Editing a minibinder against an ATPase from Caerostris extrusa

The target, an ATPase from Caerostris extrusa, or possibly one domain of it: MPEVKHFFETVLPAREERDYVLHFFGRLLDGHRDEKQFLVLTDKRDGNNGKTTFINLMECVFSSYAVCKGSKAVCEQSRERINSHDAGLARFKGIRLLIVDELKKDQTLNSSFLKRVAGGRSSVDGRNMYSSKIFKFSWQAGIVLIMKEGDFPKFDSFDEAFMKRMVVCPFRSKFVNALETIQEPYTFVQDLNICENFNSWRSSVLNLLWEYKYKDVTVPPEMLS

The starting binder, 89 residues long: SKELKELLETYSKKFHQIADIIFDEDDSLSRMMTLIDIMMEAKPDKKMIKNMIERAEEFLKALKKSDEKYKNIAEKPVKDFLKEIKKYA

Modelled complex:
């Protein structure tokens, strides 16, 4: 569908970055677990870079296979962190996409948890609310961390293995109201009604992501930290 | 088609029930179930159907190496599904 391809070309205008991001989301579809990386999506503080719109589309496409959580879910010493109790983990059985929003500079990531679940083939224990029995399941969710440029949270600066798992994609586009403001690369006219199309796009986006999962894609050098 | 959608809905329910009972050590059951759910939402093409057959065959192969209890629960449903989905290849 041309509209879907055009959307991705405008929110992720650099082809190599677009290919990697679409490949990352495409691999989440079938629970493939050999991926050890997680995706960090950034934008500028002034906004209108298309990041939120892109994430809203991915939430719509993944539907019941996606979970969105606040930043405390993956931070150390948080009572809201995902692994704080058995019932919290149970809801992640079969989930393909975990979106973590609003990470801030003054937070500290739970790096051991993130490394464990990003490594694939991780088995976790869960417990249904109505049962005292612990059950076992494979963690299948890919992890997408959302933040503003300059808001990277604290982590162990000597942990090169953890740093190599972070793939950073800045949303470079600027969406403006009128063409007279188009002076920089990757500047596009804003479509205020774009989200109204998302339900009708689900089928085409799923097919596109399915194709991208099979592409031989490498991480662009500029996305490594 | 309506017939393909009904097939996918039927087996999506069956495999979700099976997933509550068996442990999917290599994630082959989970991968098959996800593709069924995608094909229910997307417009399945022959490439997706071929991939569906491959996922089901992978799960069947994993069952051969698994506990007899799991084979007794899942082998017939996946073989029956394979027989039906191959008609759309």
């Amino acid at each position: 569908m041309p509209e879907v391809k055009h959307f991705f070309e405008t929110v992720l205008p650099a082809r190599e970055e677009r290919d990697y991001v679409l490949h990352f989301f495409g691999r989440l579809l079938d629970g493939h677990r050999d991926e050890k990386q997680f995706l960090v999506l950034t934008d500028k503080r002034d906004g209108n870079n298309g990041k939120t719109t892109f994430i809203n589309l991915m939430e719509c496409v993944f539907s019941s296979y996606a979970v969105c959580k606040g930043s405390k879910a993956v931070c150390e010493q948080s009572r809201e962190r995902i692994n704080s109790h058995d019932a919290g983990l149970a809801r992640f059985k079969g989930i393909r996409l975990l979106i973590v929003d609003e990470l801030k500079k003054d937070q500290t990531l739970n790096s051991s948890f993130l490394k464990r679940v990003a490594g694939g083939r991780s088995s976790v224990d869960g417990r249904n609310m109505y049962s005292s029995k612990i059950f076992k399941f494979s963690w299948q969710a890919g992890i997408v961390l959302i933040m503003k440029e300059g808001d990277f949270p604290k982590f162990d600066s000597f942990d090169e293995a953890f740093m190599k798992r972070m793939v950073v994609c800045p949303f470079r586009s600027k969406f403006v109201n009128a063409l007279e403001t188009i002076q920089e690369p990757y500047t596009f006219v804003q479509d205020l009604n774009i989200c109204e199309n998302f339900n009708s796009w689900r089928s085409s986006v799923l097919n596109l992501l399915w194709e991208y999962k099979y592409k031989d894609v490498t991480v662009p050098p500029e996305m490594l930290s | 088609s309506k017939e393909l959608k009904e097939l996918l809905e039927t087996y999506s329910k069956k495999f979700h029930q099976i997933a509550d009972i068996i442990f999917d050590e290599d994630d082959s059951l989970s991968r098959m179930m996800t593709l069924i759910d995608i094909m229910m939402e997307a417009k399945p093409d022959k490439k997706m159907i071929k991939n569906m057959i491959e996922r089901a065959e992978e799960f069947l192969k994993a069952l051969k190496k698994s506990d007899e209890k799991y084979k007794n629960i899942a082998e017939k449903p996946v073989k029956d599904f394979l027989k039906e989905i191959k008609k759309y290849a």

The site on the target has a helical side, where Leu29, Leu206 and Trp210 offer nonpolar surface among Arg202, Ser203, Asn207 and Tyr214. The rest is largely polar loop, including Asp30, His32, Tyr65, Lys93 and Arg96, with Phe137 and Ser138 on a strand.

At the outset, the binder's second helix lays Leu35 on target Trp210 and Ile38 on target Leu29 and Leu206, while its Thr34 and Asp37 hydrogen-bond to target Arg96 and Tyr65, respectively. Its third helix brings Met48 and Asn51 onto Trp210, and loops on either side of the second helix add polar contacts. Every structure and outcome here is a model's prediction, with no experiment behind it. Edits are always to the binder, and each variant is built on and compared with the incumbent, the best design so far.

Ile38 to Lys with Lys43 to Ile is expected to leave binding about as it is. Binder residue 38 gives up target Leu29 and Leu206, poor company for a charge, and residue 43 loses its backbone hydrogen bond to target Ser203. The binder docks differently, which may be why these losses cost so little. The starting design remains the incumbent.

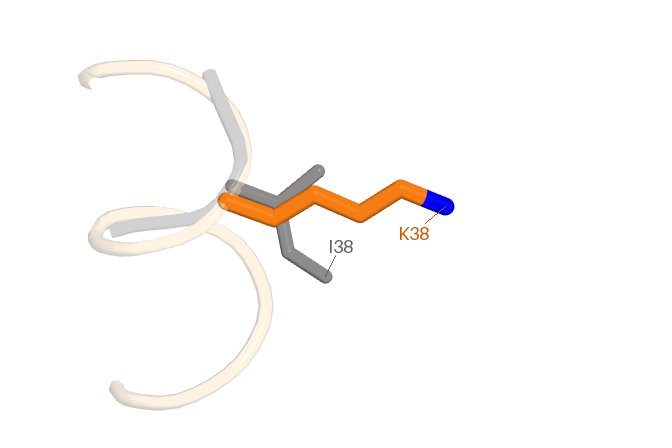
Ile38 to Lys, with the old binder laid onto the new pose, the old side chain gray and the new one orange; target residues, blue in these close-ups, are too distant to appear here. The close-ups each come from a single predicted structure, whose polar contacts are dashed; a bond that most other predictions lack is treated as absent in the text.

For Phe23 to Met with Ala42 to Leu, the predicted direction of binding is downward. Neither side chain at binder position 23 holds a steady contact. Ala42 only grazes target Ser203, Leu206 and Asn207, whereas the leucine rests against Arg202 and Ser203. Nonpolar bulk may sit poorly against those polar residues, and the pair is dropped.

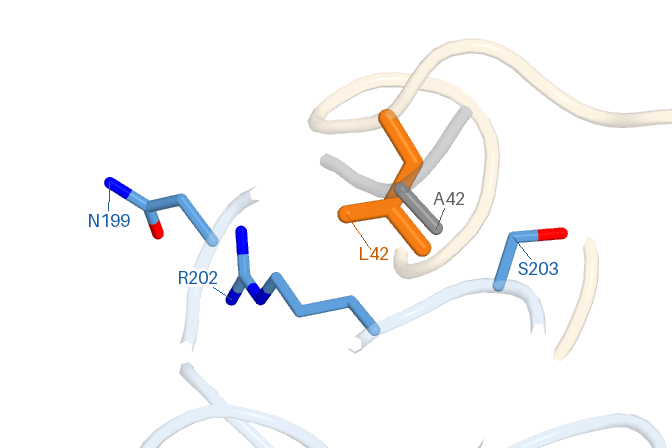
Ala42 to Leu beside target Asn199, Arg202 and Ser203, with the old binder laid onto the new pose.

Relative to the incumbent, Phe23 to Asp with Thr34 to Asn is predicted to favor complex formation strongly. Binder Asn34 leaves target Arg96 to lie against Tyr65, hydrogen-bonding to it and to the backbone of Gly94. An amide both donates and accepts, which suits such polar loops. Binder Ile38 moves from target Leu206 to Arg96, and the new Asp23 just brushes target Lys133. Asn34 has the more visible role, though the two edits cannot be separated. Both pass into the new incumbent.

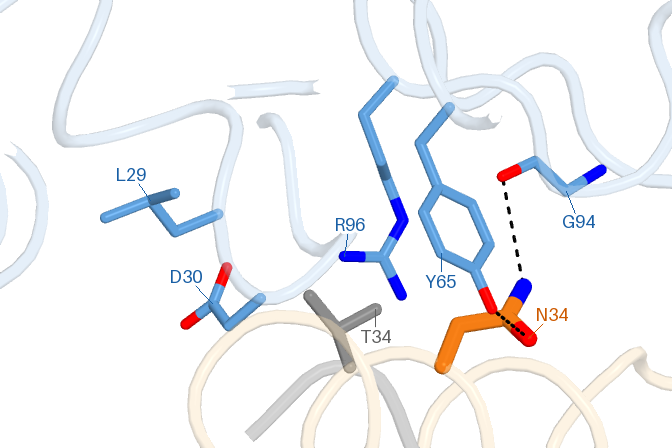
Thr34 to Asn among target Leu29, Asp30, Tyr65, Gly94 and Arg96.

Predicted affinity after Lys43 to Arg with Asn51 to Trp turns out much lower. In the incumbent, binder Asn51 hydrogen-bonds to target Asp30, and the Lys43 backbone to target Asn207. Both bonds go, although the tryptophan reaches target Leu29 as well as Trp210. The pose shifts, pulling binder Asp27 off target Phe137 and the Ser138 backbone, so the added packing seems a poor trade.

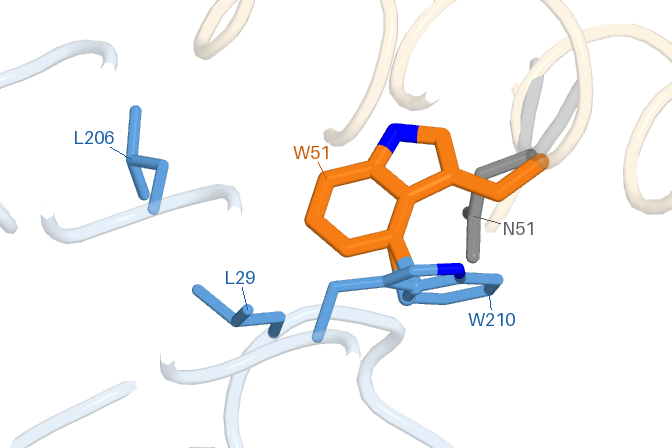
Asn51 to Trp near target Leu29, Leu206 and Trp210, with the old binder laid onto the new pose.

Introduce Arg31 to Gln with Met48 to Ile and what you get is a steep decline in predicted binding. Binder Arg31 normally hydrogen-bonds to the backbone of target Gly31 and leans on His32, while Met48 covers target Trp210. Shorter side chains might fall short of either partner, but the variant cannot be placed reliably, so there are no new contacts to read.

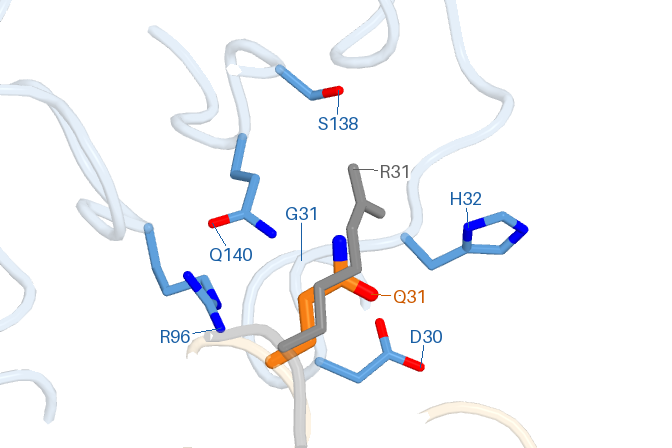
Arg31 to Gln, with target Asp30, Gly31, His32, Arg96, Ser138 and Gln140.

The binder bearing Ile38 to Trp and Lys43 to Asn is modelled to engage the target far less tightly than the incumbent. Asn43 keeps the backbone bond to target Asn207. Trp38 spreads across target Leu29, Phe62, Tyr65 and Leu206 and hydrogen-bonds to the Leu29 backbone. Meanwhile, binder Asn34 loses its bonds to target Tyr65 and Gly94 and returns to Arg96. The large ring may be displacing a more useful polar arrangement.

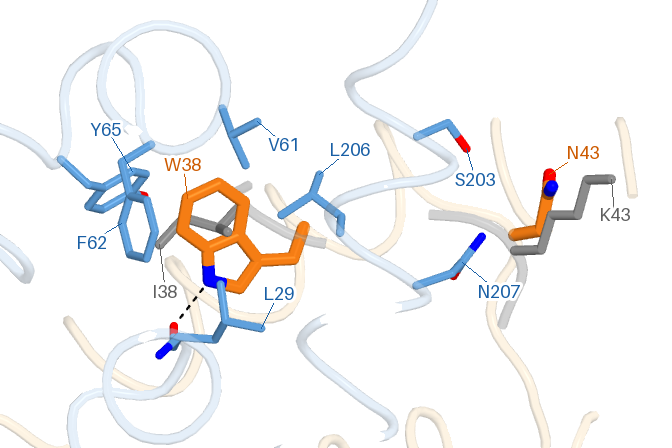
Ile38 to Trp and Lys43 to Asn, with target Leu29, Phe62, Tyr65, Leu206 and Asn207.

Glu25 to Phe with Asn51 to Tyr is expected to weaken binding greatly. Binder Glu25 hardly reaches target Lys136, while Phe25 makes a backbone hydrogen bond to target Lys93. Tyr51 preserves both the bond to target Asp30 and the contact with Trp210. The visible losses lie in the binder's second helix, where Leu35 leaves target Asp30 and Ile38 leaves Tyr65 and Arg96, and they explain so large a drop only partly.

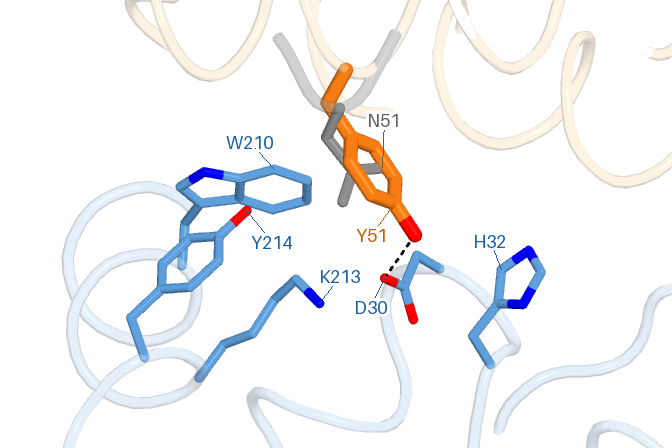
Asn51 to Tyr, with target Asp30, His32, Trp210, Lys213 and Tyr214.

With Met39 to Phe and Glu41 to Asp, computed binding heads downward. The phenylalanine touches the same target residues as the methionine, Leu29, Leu206 and Trp210, but Asp41 lacks the glutamate's backbone bond to target Ser203. Binder Ala42 picks up that partner, while Lys43 and Asn51 lose their bonds to target Asn207 and Asp30. A rigid ring may fit this patch less easily than a pliable methionine.

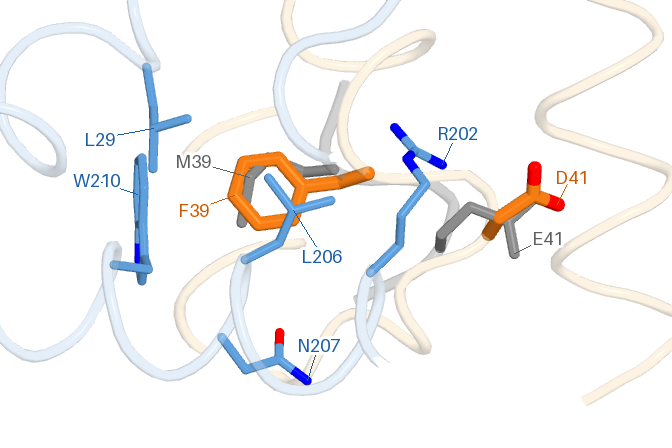
Met39 to Phe and Glu41 to Asp, with target Leu29, Arg202, Leu206, Asn207 and Trp210.

Against the incumbent, Asp27 to Tyr with Ala42 to Ser seems, in the model, to disfavor the complex heavily. No trustworthy pose emerges. Binder Ala42 has little contact to lose, but Asp27 sits against target Phe137 and hydrogen-bonds to both the side chain and backbone of Ser138. A bulky tyrosine is unlikely to reproduce that compact grip, which makes it the likelier cause.

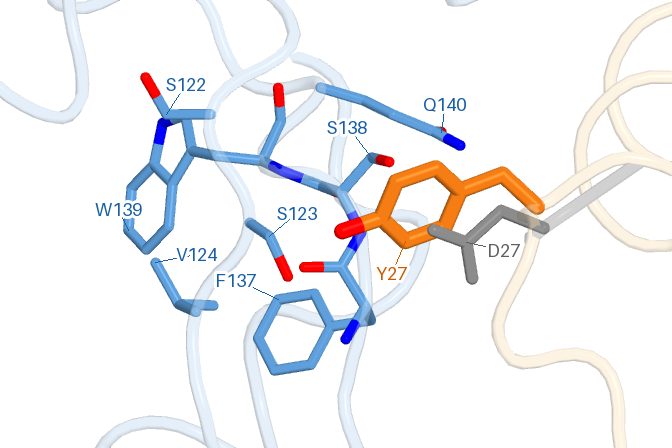
Asp27 to Tyr laid onto the earlier design's pose, near target Phe137, Ser138, Trp139 and Gln140.

Computed affinity following Glu25 to Asp with Asn51 to Asp comes out lower. Binder residue 25 loses its faint contact with target Lys136. Asp51 abandons target Asp30, as a like charge might, and hydrogen-bonds to Trp210 and Tyr214 instead. The pose shifts, and despite a new salt bridge from binder Arg31 to target Asp30, binder Asp27 and Asn34 lose their bonds to the target backbone.

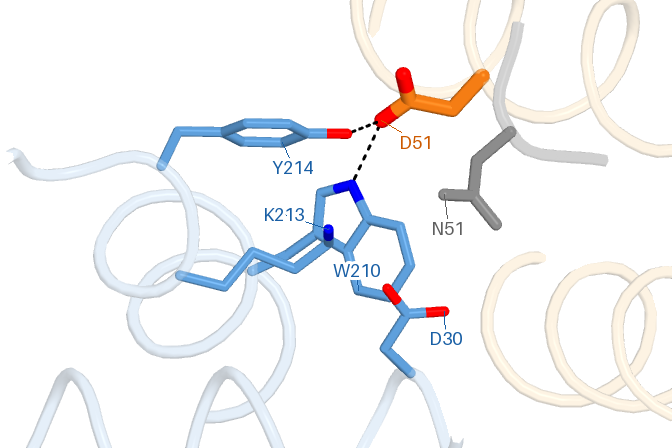
Asn51 to Asp, with target Asp30, Trp210, Lys213 and Tyr214.

Make Ile22 to Val with Asn51 to Pro and the prediction is a sharp decline in binding. Binder residue 22 goes from no steady contact to skimming target Lys93. Pro51 still meets target Trp210 but cannot donate a hydrogen bond to Asp30, and proline may also distort the third helix. The binder slides, and its Asp27 lets go of target Phe137 and Ser138.

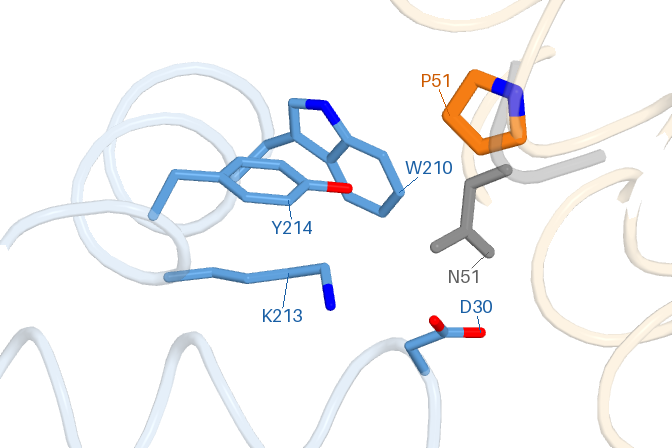
Asn51 to Pro, with target Asp30, Trp210, Lys213 and Tyr214.

The variant carrying Leu35 to Thr and Glu41 to Asp is predicted to hold the target more tightly than the incumbent. Binder Leu35 lies against target Asp30 and Trp210. Threonine gives up the tryptophan but hydrogen-bonds to the Asp30 backbone and to Arg96, polar partners a leucine side chain cannot satisfy. Binder Asp41 keeps the backbone bond to target Ser203 and adds a salt bridge to Arg202, and binder Ala42 takes over target Leu206 from Met39. The same Asp41 fared worse alongside Phe39, so its value may depend on its neighbors. Both edits are carried forward in the new incumbent.

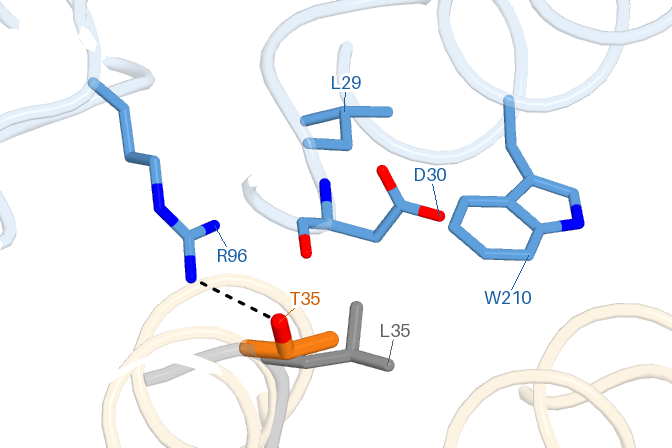
Leu35 to Thr among target Leu29, Asp30, Arg96 and Trp210.

Ile36 to Leu with Met48 to Lys is expected to weaken binding. Binder position 36 stays clear of the target either way. Lys48 keeps the methionine's contact with target Trp210 and turns its packing against Asn207 into a hydrogen bond. However, binder Asn34 loses target Gly94 and Ala42 loses target Leu206. The new bond may not repay the cost of bringing a charge into this spot.

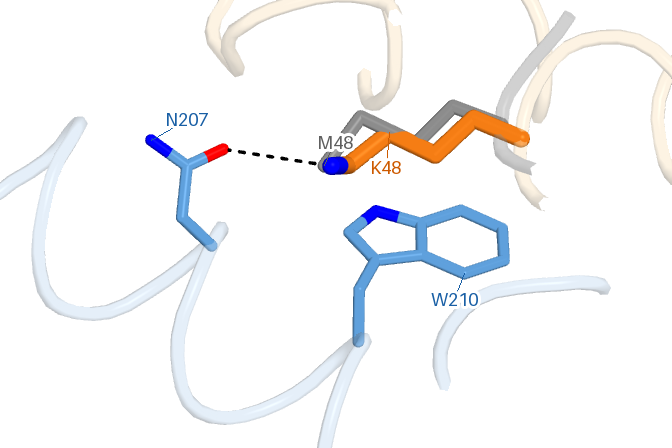
Met48 to Lys beside target Asn207 and Trp210.

For Ala19 to Trp with Pro44 to Ala, predicted binding points steeply downward. Neither original residue has a steady contact, nor does Ala44. Trp19, in the binder's first helix, reaches target Lys93 and Gly94 and makes a backbone hydrogen bond to the lysine. The pose shifts, and binder Asp24 and Asp27 both lose the salt bridges they make to Lys93 in the incumbent.

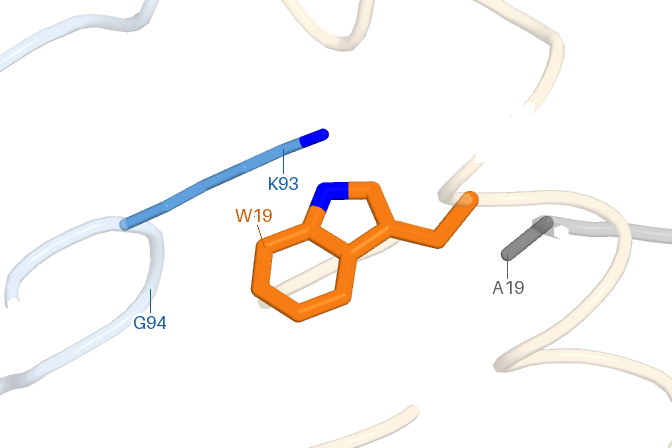
Ala19 to Trp beside target Lys93 and Gly94.

Compared with the incumbent, Ala19 to Trp with Asp45 to Asn is predicted to disfavor complex formation. Binder residue 45 merely swaps a glancing touch on target Trp210 for one on Asn207. The tryptophan again settles on target Lys93, and binder Asp27 again loses its salt bridge there, while binder Thr35 and Ile38 come off target Arg96.

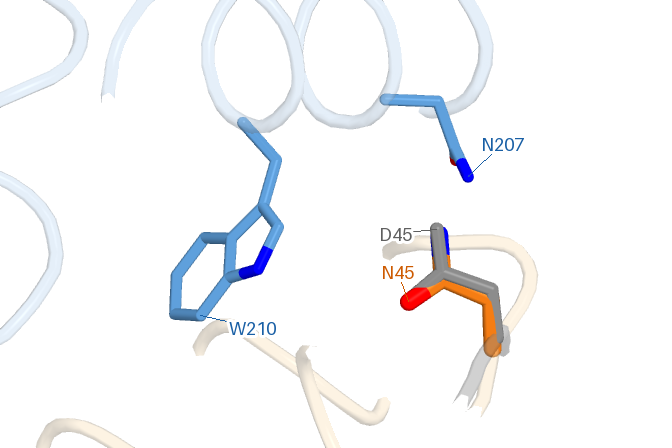
Asp45 to Asn near target Asn207 and Trp210.

Modelled affinity after Ala19 to Trp with Lys43 to Gly ends up far lower. Gly43 loses the backbone bond to target Asn207, perhaps because the loop loosens. Trp19 covers target Lys93 and Gly94, the pose shifts, and binder Asp24 and Asp27 are parted from Lys93. The tryptophan is never tested alone, but its variants together suggest that it crowds a lysine better served by carboxylates.

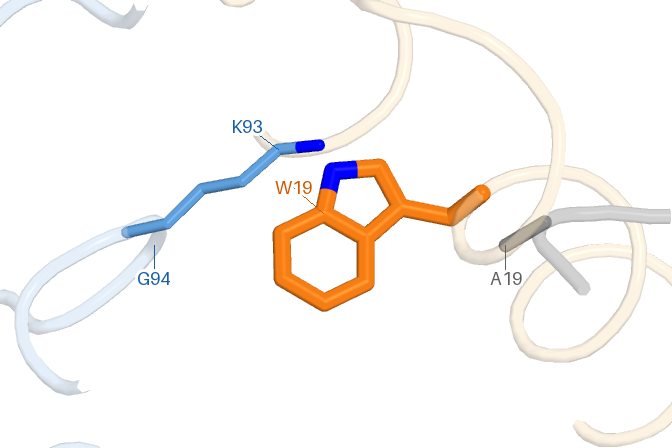
Ala19 to Trp, in the variant with Gly43, against target Lys93 and Gly94.

Bring in Met39 to Gln with Ala42 to Lys and predicted binding falls a long way. In the incumbent, binder Met39 rests on target Trp210 and Ala42 on target Leu206. Putting polar and charged groups at these nonpolar contacts is a plausible cause, though the model finds no dependable placement to confirm it.

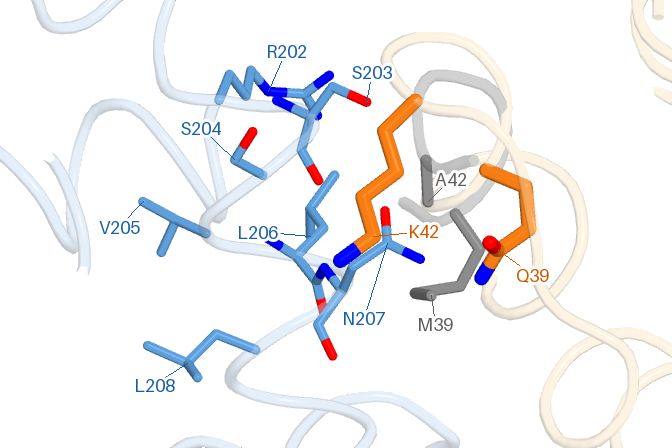
Ala42 to Lys and Met39 to Gln laid onto the earlier design's pose, near target Arg202, Ser203, Leu206 and Asn207.

The binder with His16 to Phe and Asp27 to Glu is computed to engage the target much less tightly than the incumbent. Binder residue 16 loses a marginal contact with target Tyr65. Glu27 keeps target Phe137 and the Ser138 backbone, but misses the Ser138 side chain and the Lys93 salt bridge. Binder Asp24 also leaves Lys93, and Arg31 loses its bond to target Gly31. Since the charge at 27 is unchanged, the extra length may be what upsets this network.

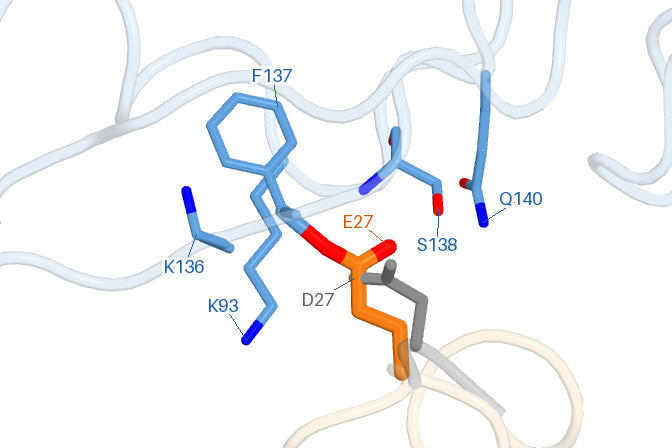
Asp27 to Glu, with target Lys93, Lys136, Phe137, Ser138 and Gln140.

The best design overall combines Phe23 to Asp, Thr34 to Asn, Leu35 to Thr and Glu41 to Asp. It is predicted to bind far better than the start, with a confidently modelled interface.

Its sequence: SKELKELLETYSKKFHQIADIIDDEDDSLSRMMNTIDIMMDAKPDKKMIKNMIERAEEFLKALKKSDEKYKNIAEKPVKDFLKEIKKYA

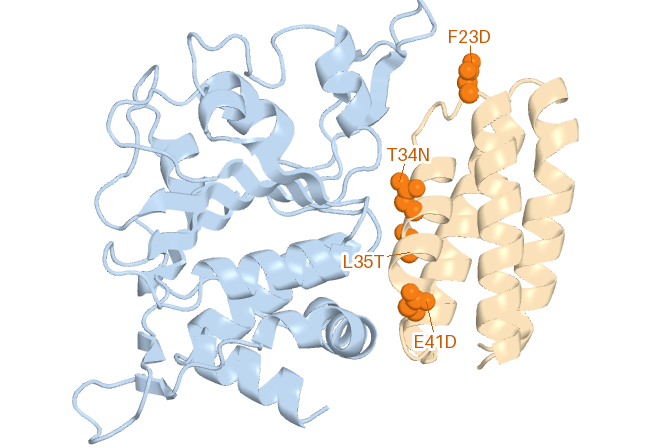
The final complex, with the target pale blue, the binder pale orange and the side chains that differ from the start as orange spheres.

For the target's loops and strand, the predictions favor short, well-placed polar side chains. On the binder, that means aspartates at 24 and 27 for target Lys93, with Asp27 also gripping Ser138; asparagine at 34 for target Tyr65 and Gly94; and threonine at 35 for target Asp30 and Arg96. Binder Arg31 supplies longer reach to target Gly31 and His32, and binder Arg55 and Glu58, though untested, also meet His32.

On the helical side, they favor flexible methionines at binder positions 39 and 48 against target Trp210, a small alanine at 42 against Leu206, and a neutral asparagine at 51 linking Trp210 to Asp30. Binder Asp41 pairs with target Arg202, the Lys43 backbone holds target Asn207, and Ile38 provides moderate bulk against target Tyr65 and Arg96.

Because the edits come in pairs, the warnings are inferences. The predictions argue against large aromatics at binder positions 19, 38, 39 and 51, against lengthening Asp27 or enlarging Ala42, and above all against buying a new local contact at the expense of the polar network around target Lys93, Gly94 and Ser138.